User: The target is a bacterial protein of the GYD domain superfamily.

Target sequence: MPHYLMLTKLTERGRKTVRDHPERVEEVNREVERMVQGVKVLQQWFLLGPYDFATIILAPDNWSASFIAMEMGSRGTVETITMPAMRMEDFTTFMRAEDKAAHIREHNPHLALDMPG

Starting minibinder: SEVVNKAFGGRYSPEAIRRMLKFMLRKARAAGDREMARLLEKALREEATPEEAREIFEYFKRWQQ

Computed backbone of the complex, before any changes:
Amino acid sequence: MPHYLMLTKLTERGRKTVRDHPERVEEVNREVERMVQGVKVLQQWFLLGPYDFATIILAPDNWSASFIAMEMGSRGTVETITMPAMRMEDFTTFMRAEDKAAHIREHNPHLALDMPG
Amino acid sequence: SEVVNKAFGGRYSPEAIRRMLKFMLRKARAAGDREMARLLEKALREEATPEEAREIFEYFKRWQQ
């Protein structure tokens, strides 16, 4: 299932909400998981810098991830940037497969045959 | 809302669909898209056809970059 990284910046209203009701952060995570079937909030980190939270989400496709991002932004408490993400383990495995395929083609040029069609 | 939910892939809670339709309506009105606003109002009244629901989903997709 695809992973997404969501970077969240609290608005002024969002900062007041978190200050007064810090439990809302986890409540919103549960709301997100109920919003779309198969969605999970895997990890969430508080950040120092221009964003306040980093959240790792499992979602079945880009449309469902986009739906979540837009619905959250519509609340007026957050602004988000959401991007498809890949575990580094998976990326490394993919890169090794690409290297192996390129090496095979380089050492086996006859596999690109001159065929009559 | 079931018609709209199906057009979006059938994975959403009814409450999430309704909130999304309200948000999309606000955006359509701000953009001056009167035809889409009319379709979204129909959807909120549970009167959208499957074809109209697909148009709403296509509008949602156009916000993706």

Everything said here about structure and binding comes from computed predictions, not measurements.

Suppose K61E+Q64N were present. Would this design become a poorer binder?

Model: Yes, it is predicted to be far poorer. In the binder's fourth helix, K61 and Q64 lie against target W63, and Q64 also touches and hydrogen-bonds to target S66. The variant reverses a charge and shortens the amide side chain, but has no reliable pose to show which matters. The starting design remains the parent.

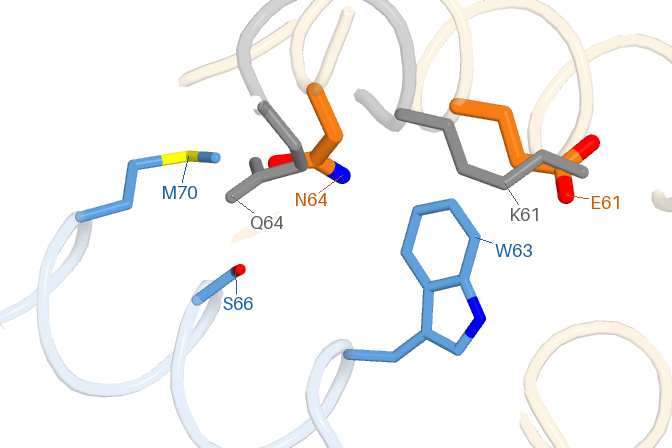
K61E+Q64N beside target W63, S66 and M70, with old side chains gray, new ones orange and target residues blue. Dashes in these pictures mark polar contacts in a single prediction; a bond that most other predictions lack is treated as absent in the text.

User: Does the R26M+Q64G variant bind more tightly than the parent does?

Model: No, much less tightly, by prediction. Binder R26, in helix 2, only grazes target S74, while glycine at 64 removes the side chain that meets target W63 and S66 and may loosen helix 4. No dependable complex emerges, and the parent stays.

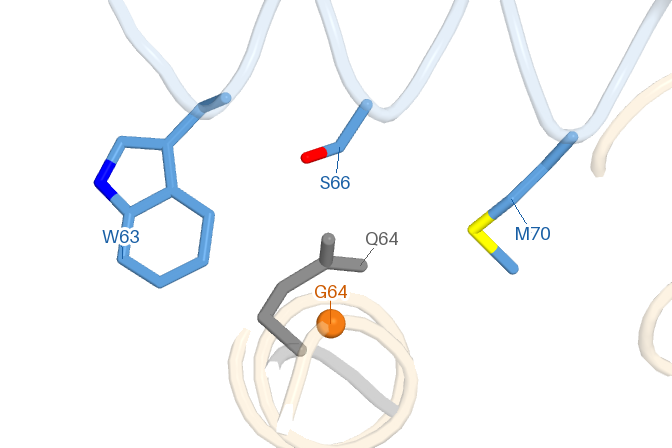
Q64G laid onto the parent's pose, near target W63, S66 and M70.

User: What's Y12E+I17T+F60Y likely to do to binding?

Model: Likely diminish it sharply, so the parent stands. Binder Y12 in the loop, I17 in helix 2 and F60 in helix 4 all meet target F67. Each replacement is more polar, which may suit that aromatic ring poorly, though the variant cannot be placed with confidence.

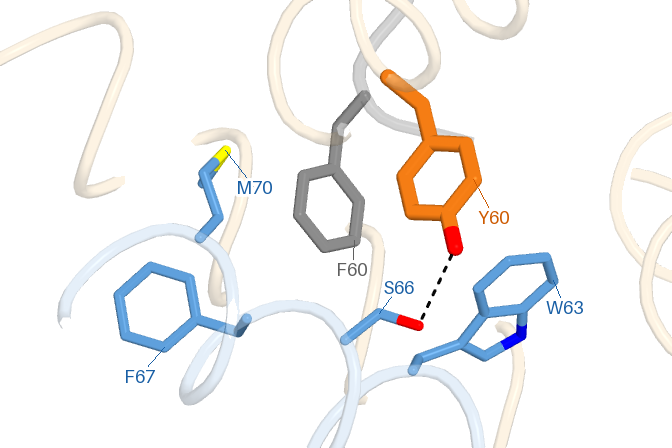
F60Y with target W63, S66, F67 and M70.

User: How would binding shift if the binder took on G10Q+F23N+F60W?

Model: It would likely weaken greatly. Binder G10 is a loop residue without lasting contact, F23 covers target M70 and S74, and F60 sits among target W63, S66, F67 and M70. Asparagine gives up nonpolar surface and tryptophan may crowd the site, but with the pose uncertain these are guesses. Nothing is kept.

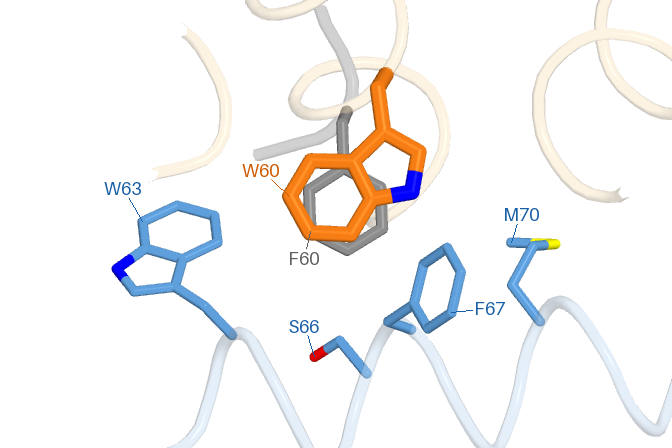
F60W with target W63, S66, F67 and M70.

User: What is the effect of R11H+A16F+Q64M on how well the binder recognises the target?

Model: Predicted recognition suffers badly. Binder R11 rests on target P60, A16 fits against target M35 and F67, and Q64 hydrogen-bonds to target S66. Phenylalanine may be too large at 16, and methionine lacks glutamine's amide. The variant finds no convincing pose, and the parent is unchanged.

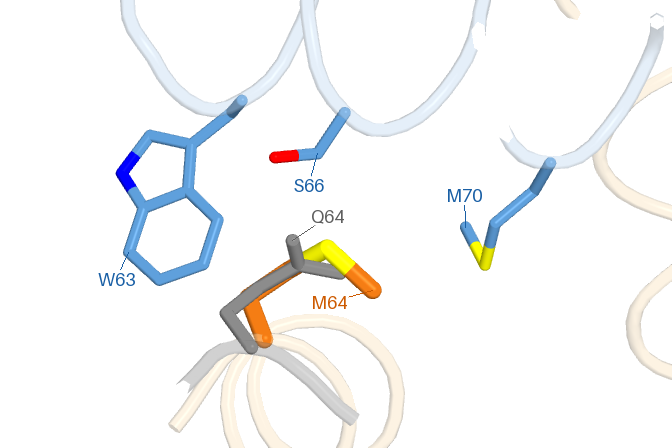
Q64M beside target W63, S66 and M70.

User: Suppose I17L+W63L were present. Would the binder become poorer?

Model: No, the prediction is a far better one, and it becomes the parent. Binder L17 meets target F67 as isoleucine does, and binder L63, in helix 4, takes over the tryptophan's contact with target M70. The partners are the same, so the contacts don't explain the gain, and neither change can be credited alone.

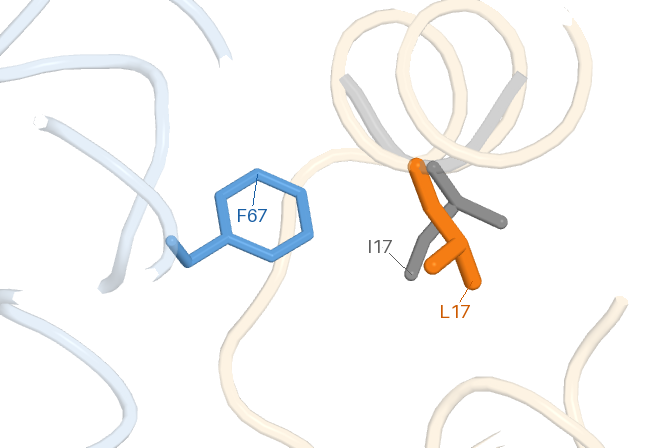
I17L against target F67.

User: Does the R11S+M20F variant bind more tightly than this parent?

Model: No, it is expected to bind far less tightly, and is dropped. Binder S11 keeps the backbone hydrogen bond to target Q37 but loses arginine's packing on target P60 and its salt bridge to D61. In helix 2, binder F20 touches target F67, M70 and E71 just as methionine does. Either the lost loop contacts or the stiffer, bulkier ring could be responsible.

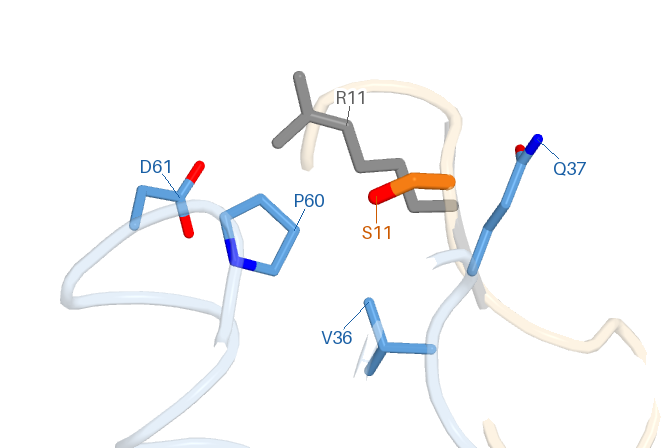
R11S near target V36, Q37, P60 and D61.

User: What's F23Y+R26K likely to do to binding?

Model: Likely enhance it, and both changes carry forward. Binder Y23 keeps an aromatic ring on target M70 and S74 while adding a hydroxyl, and K26 gives up arginine's faint contact with S74. Tyrosine may suit this partly polar patch, but no new contact accounts for the improvement.

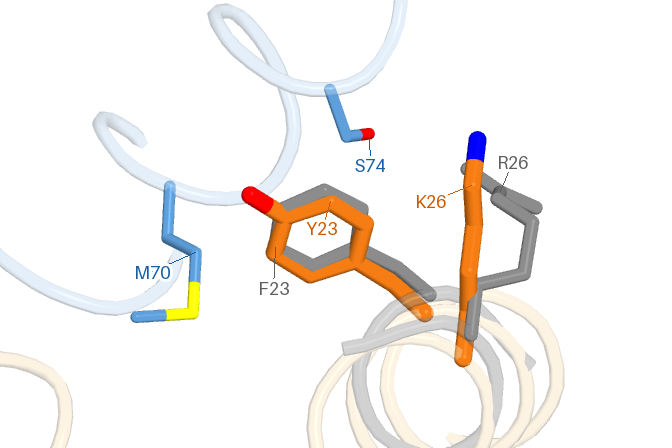
F23Y+R26K with target M70 and S74.

User: How would binding shift with L17I+Q64M?

Model: It would likely weaken a great deal, so the parent holds. Binder I17 sits more fully on target F67 than leucine does, and M64 meets target W63, S66 and M70 like the parent's glutamine. These contacts leave the loss unexplained, although a polar amide may be the better neighbour for target S66.

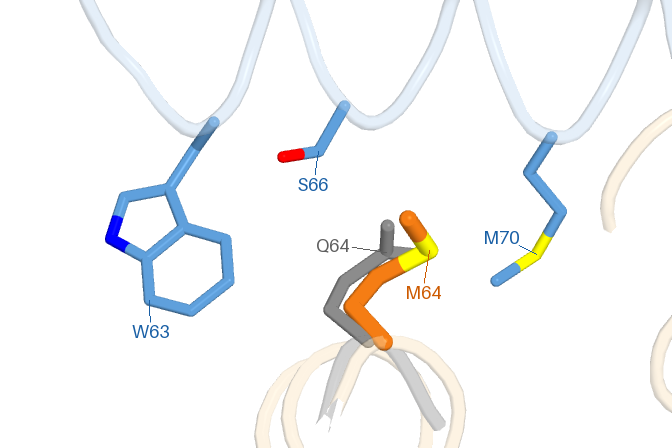
Q64M against target W63, S66 and M70.

User: Help me understand the effect of Y12A+M20A on recognition.

Model: Recognition suffers severely in the prediction. Binder Y12 spans target V36, S64 and F67, and binder M20 spans target F67, M70 and E71. Alanines cut both down to a methyl group, presumably uncovering too much of that surface, and no trustworthy pose remains. The parent stays.

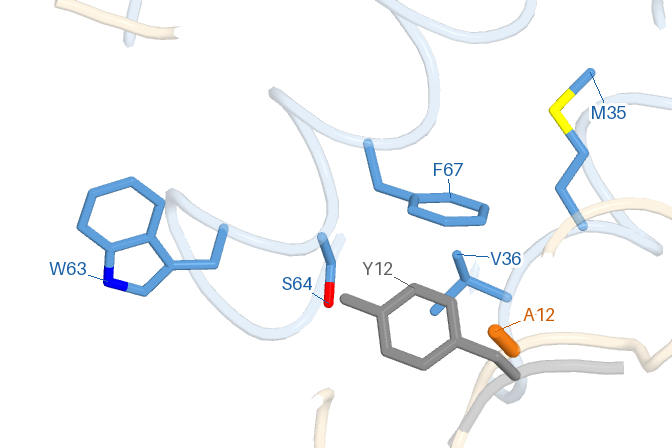
Y12A with target M35, V36, W63, S64 and F67.

User: Suppose Y12K+M20L were present. Would the binder become poorer?

Model: Yes, it is modelled as poorer and isn't kept. Binder K12 still reaches target V36 and F67 but loses S64, while L20 keeps target F67 and M70 but loses E71. Binder R11 gains packing on target Q37, and binder Q64 a hydrogen bond to target S66, apparently without making up the difference. Lysine's carbon chain may only partly replace the ring.

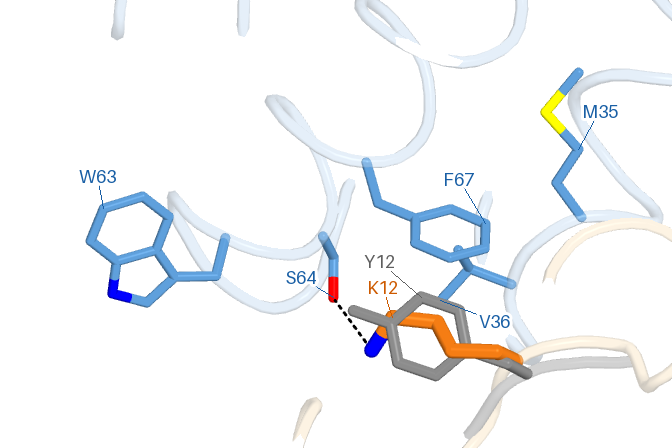
Y12K with target M35, V36, W63, S64 and F67.

User: Does the E2A+S13A+L17I variant bind more tightly than the parent?

Model: Yes, more tightly by prediction, making it the new parent. Binder A13, in the loop, retains serine's backbone hydrogen bond to target M35 and now also nestles against that residue, plausibly because a methyl group suits methionine. Binder I17 makes fuller contact with target F67, and position 2 in helix 1 has no regular partner either way. The gain belongs to the combination.

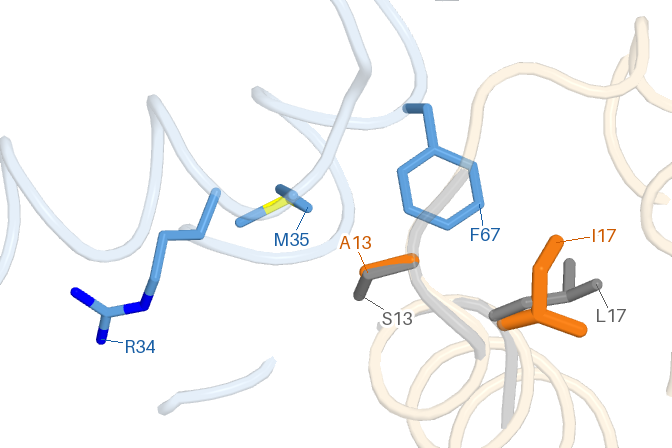
S13A+L17I near target R34, M35 and F67.

User: What's F8Y+Y12W likely to do to binding?

Model: Likely diminish it greatly. Binder F8, in helix 1, and Y12 both lean on target F67. An added hydroxyl at 8 or a larger ring at 12 may disturb this aromatic cluster, but the variant's placement is too uncertain to tell. Neither change is kept.

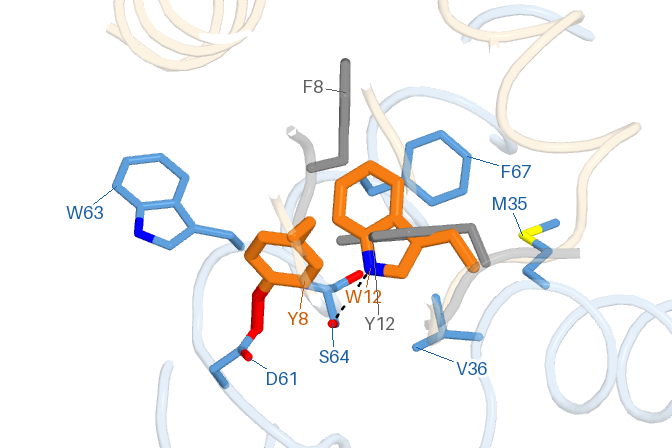
F8Y+Y12W among target M35, V36, D61, W63, S64 and F67.

User: How would binding shift if the binder took on I17L+M20G?

Model: It would probably strengthen, and this design becomes the parent. Binder L17 stays on target F67, whereas G20 only brushes F67 and M70 and no longer reaches E71. Binder M24 now meets target M70, while binder F8 and A16 leave F67 and binder L63 leaves M70. Removing the side chain may let helix 2 settle differently against the target, though the contacts alone don't explain the gain and glycine isn't tested by itself.

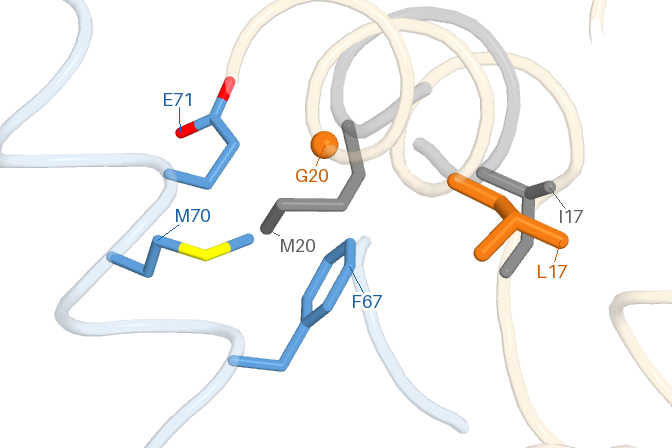
I17L+M20G with target F67, M70 and E71.

User: I wonder how R11K+R19L affects recognition of the target.

Model: Recognition is predicted to suffer heavily, so the parent stands. Binder K11 preserves the backbone bond to target Q37 and the contact with P60. In helix 2, binder L19 merely skims target E71, where arginine forms a salt bridge. Losing that charge pair is a plausible cause, even though leucine removes a positive charge near target R75 and binder F8 returns to target F67.

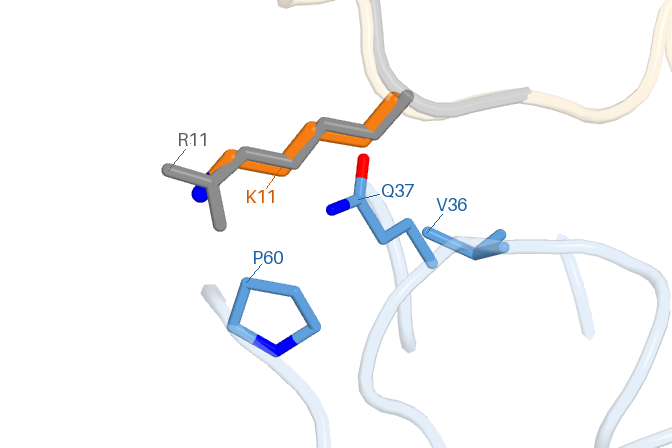
R11K beside target V36, Q37 and P60.

User: Suppose Y12R+M24H were present. Would the binder become poorer?

Model: Yes, far poorer according to the prediction, and the design is set aside. Binder Y12 covers target V36, S64 and F67, and M24 in helix 2 touches target M70. Charged or polar replacements probably fit these largely nonpolar surfaces badly, though there is no reliable pose to inspect.

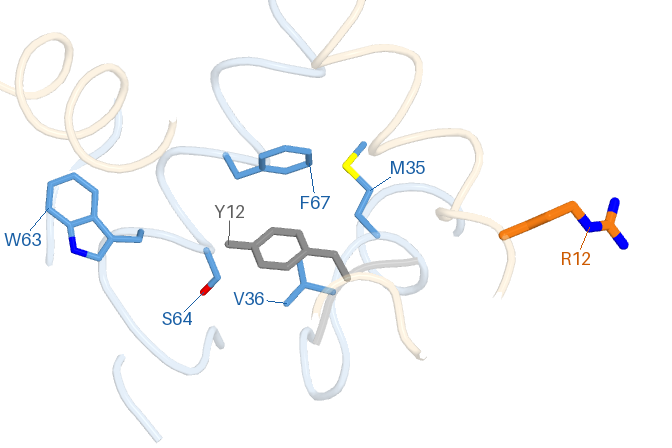
Y12R laid onto the parent's pose, near target M35, V36, W63, S64 and F67.

User: Does the R11S+K61M variant bind more tightly than the parent?

Model: No, its computed binding is much weaker, and the parent stays. Binder S11 again holds the backbone bond to target Q37 but loses P60. Binder M61 lies on target W63 as lysine does, and binder F8 regains target F67. Both designs containing R11S fare badly, suggesting that length matters at 11, but each carries another change.

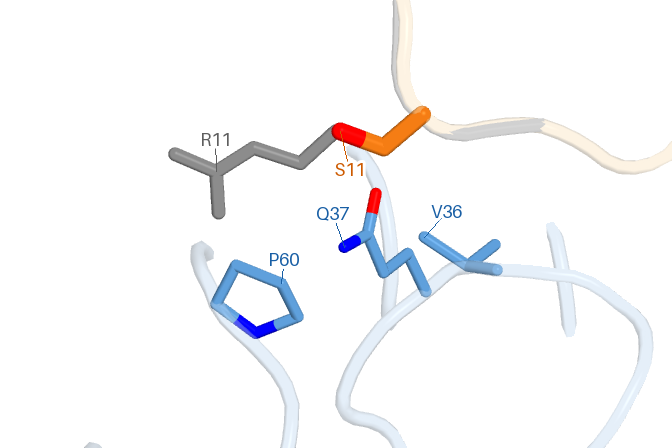
R11S beside target V36, Q37 and P60.

User: Which design ranks best overall, and what does this target want from a binder?

Model: The best carries E2A+S13A+I17L+M20G+F23Y+R26K+W63L and is predicted to bind far better than the start, with a confidently modelled interface.

Its sequence: SAVVNKAFGGRYAPEALRRGLKYMLKKARAAGDREMARLLEKALREEATPEEAREIFEYFKRLQQ

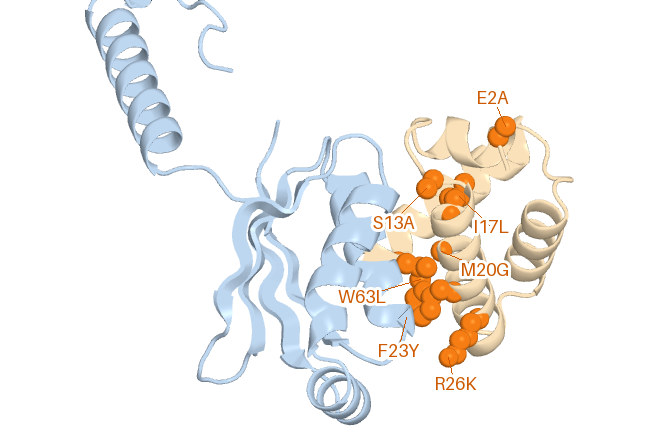
The whole final complex, with the target pale blue, the binder pale orange and side chains that differ from the start as orange spheres.

The predictions favor nonpolar cover for the target's helical face at W63, F67 and M70. Binder F60 spans that patch, with F57 and K61 on target W63 and a polar Q64 beside target S66. From helix 2, they favor leucine or isoleucine at 17 for target F67, an aromatic ring at 23 and methionine at 24 for target M70, and a positive R19 for target E71. Bulk isn't needed everywhere, since the best design has glycine at 20 and leucine at 63.

In the binder's loop, they favor backbone hydrogen bonds from 11 and 13 to target Q37 and M35, a long R11 over target P60, and Y12 across target V36, S64 and F67. Small alanines at 13 and 16 sit against target M35.

They disfavor designs that replace binder Y12, F60 or Q64, shorten R11, enlarge A16 or remove the charge at 19. Because every design combines changes, these preferences are inferences about individual positions.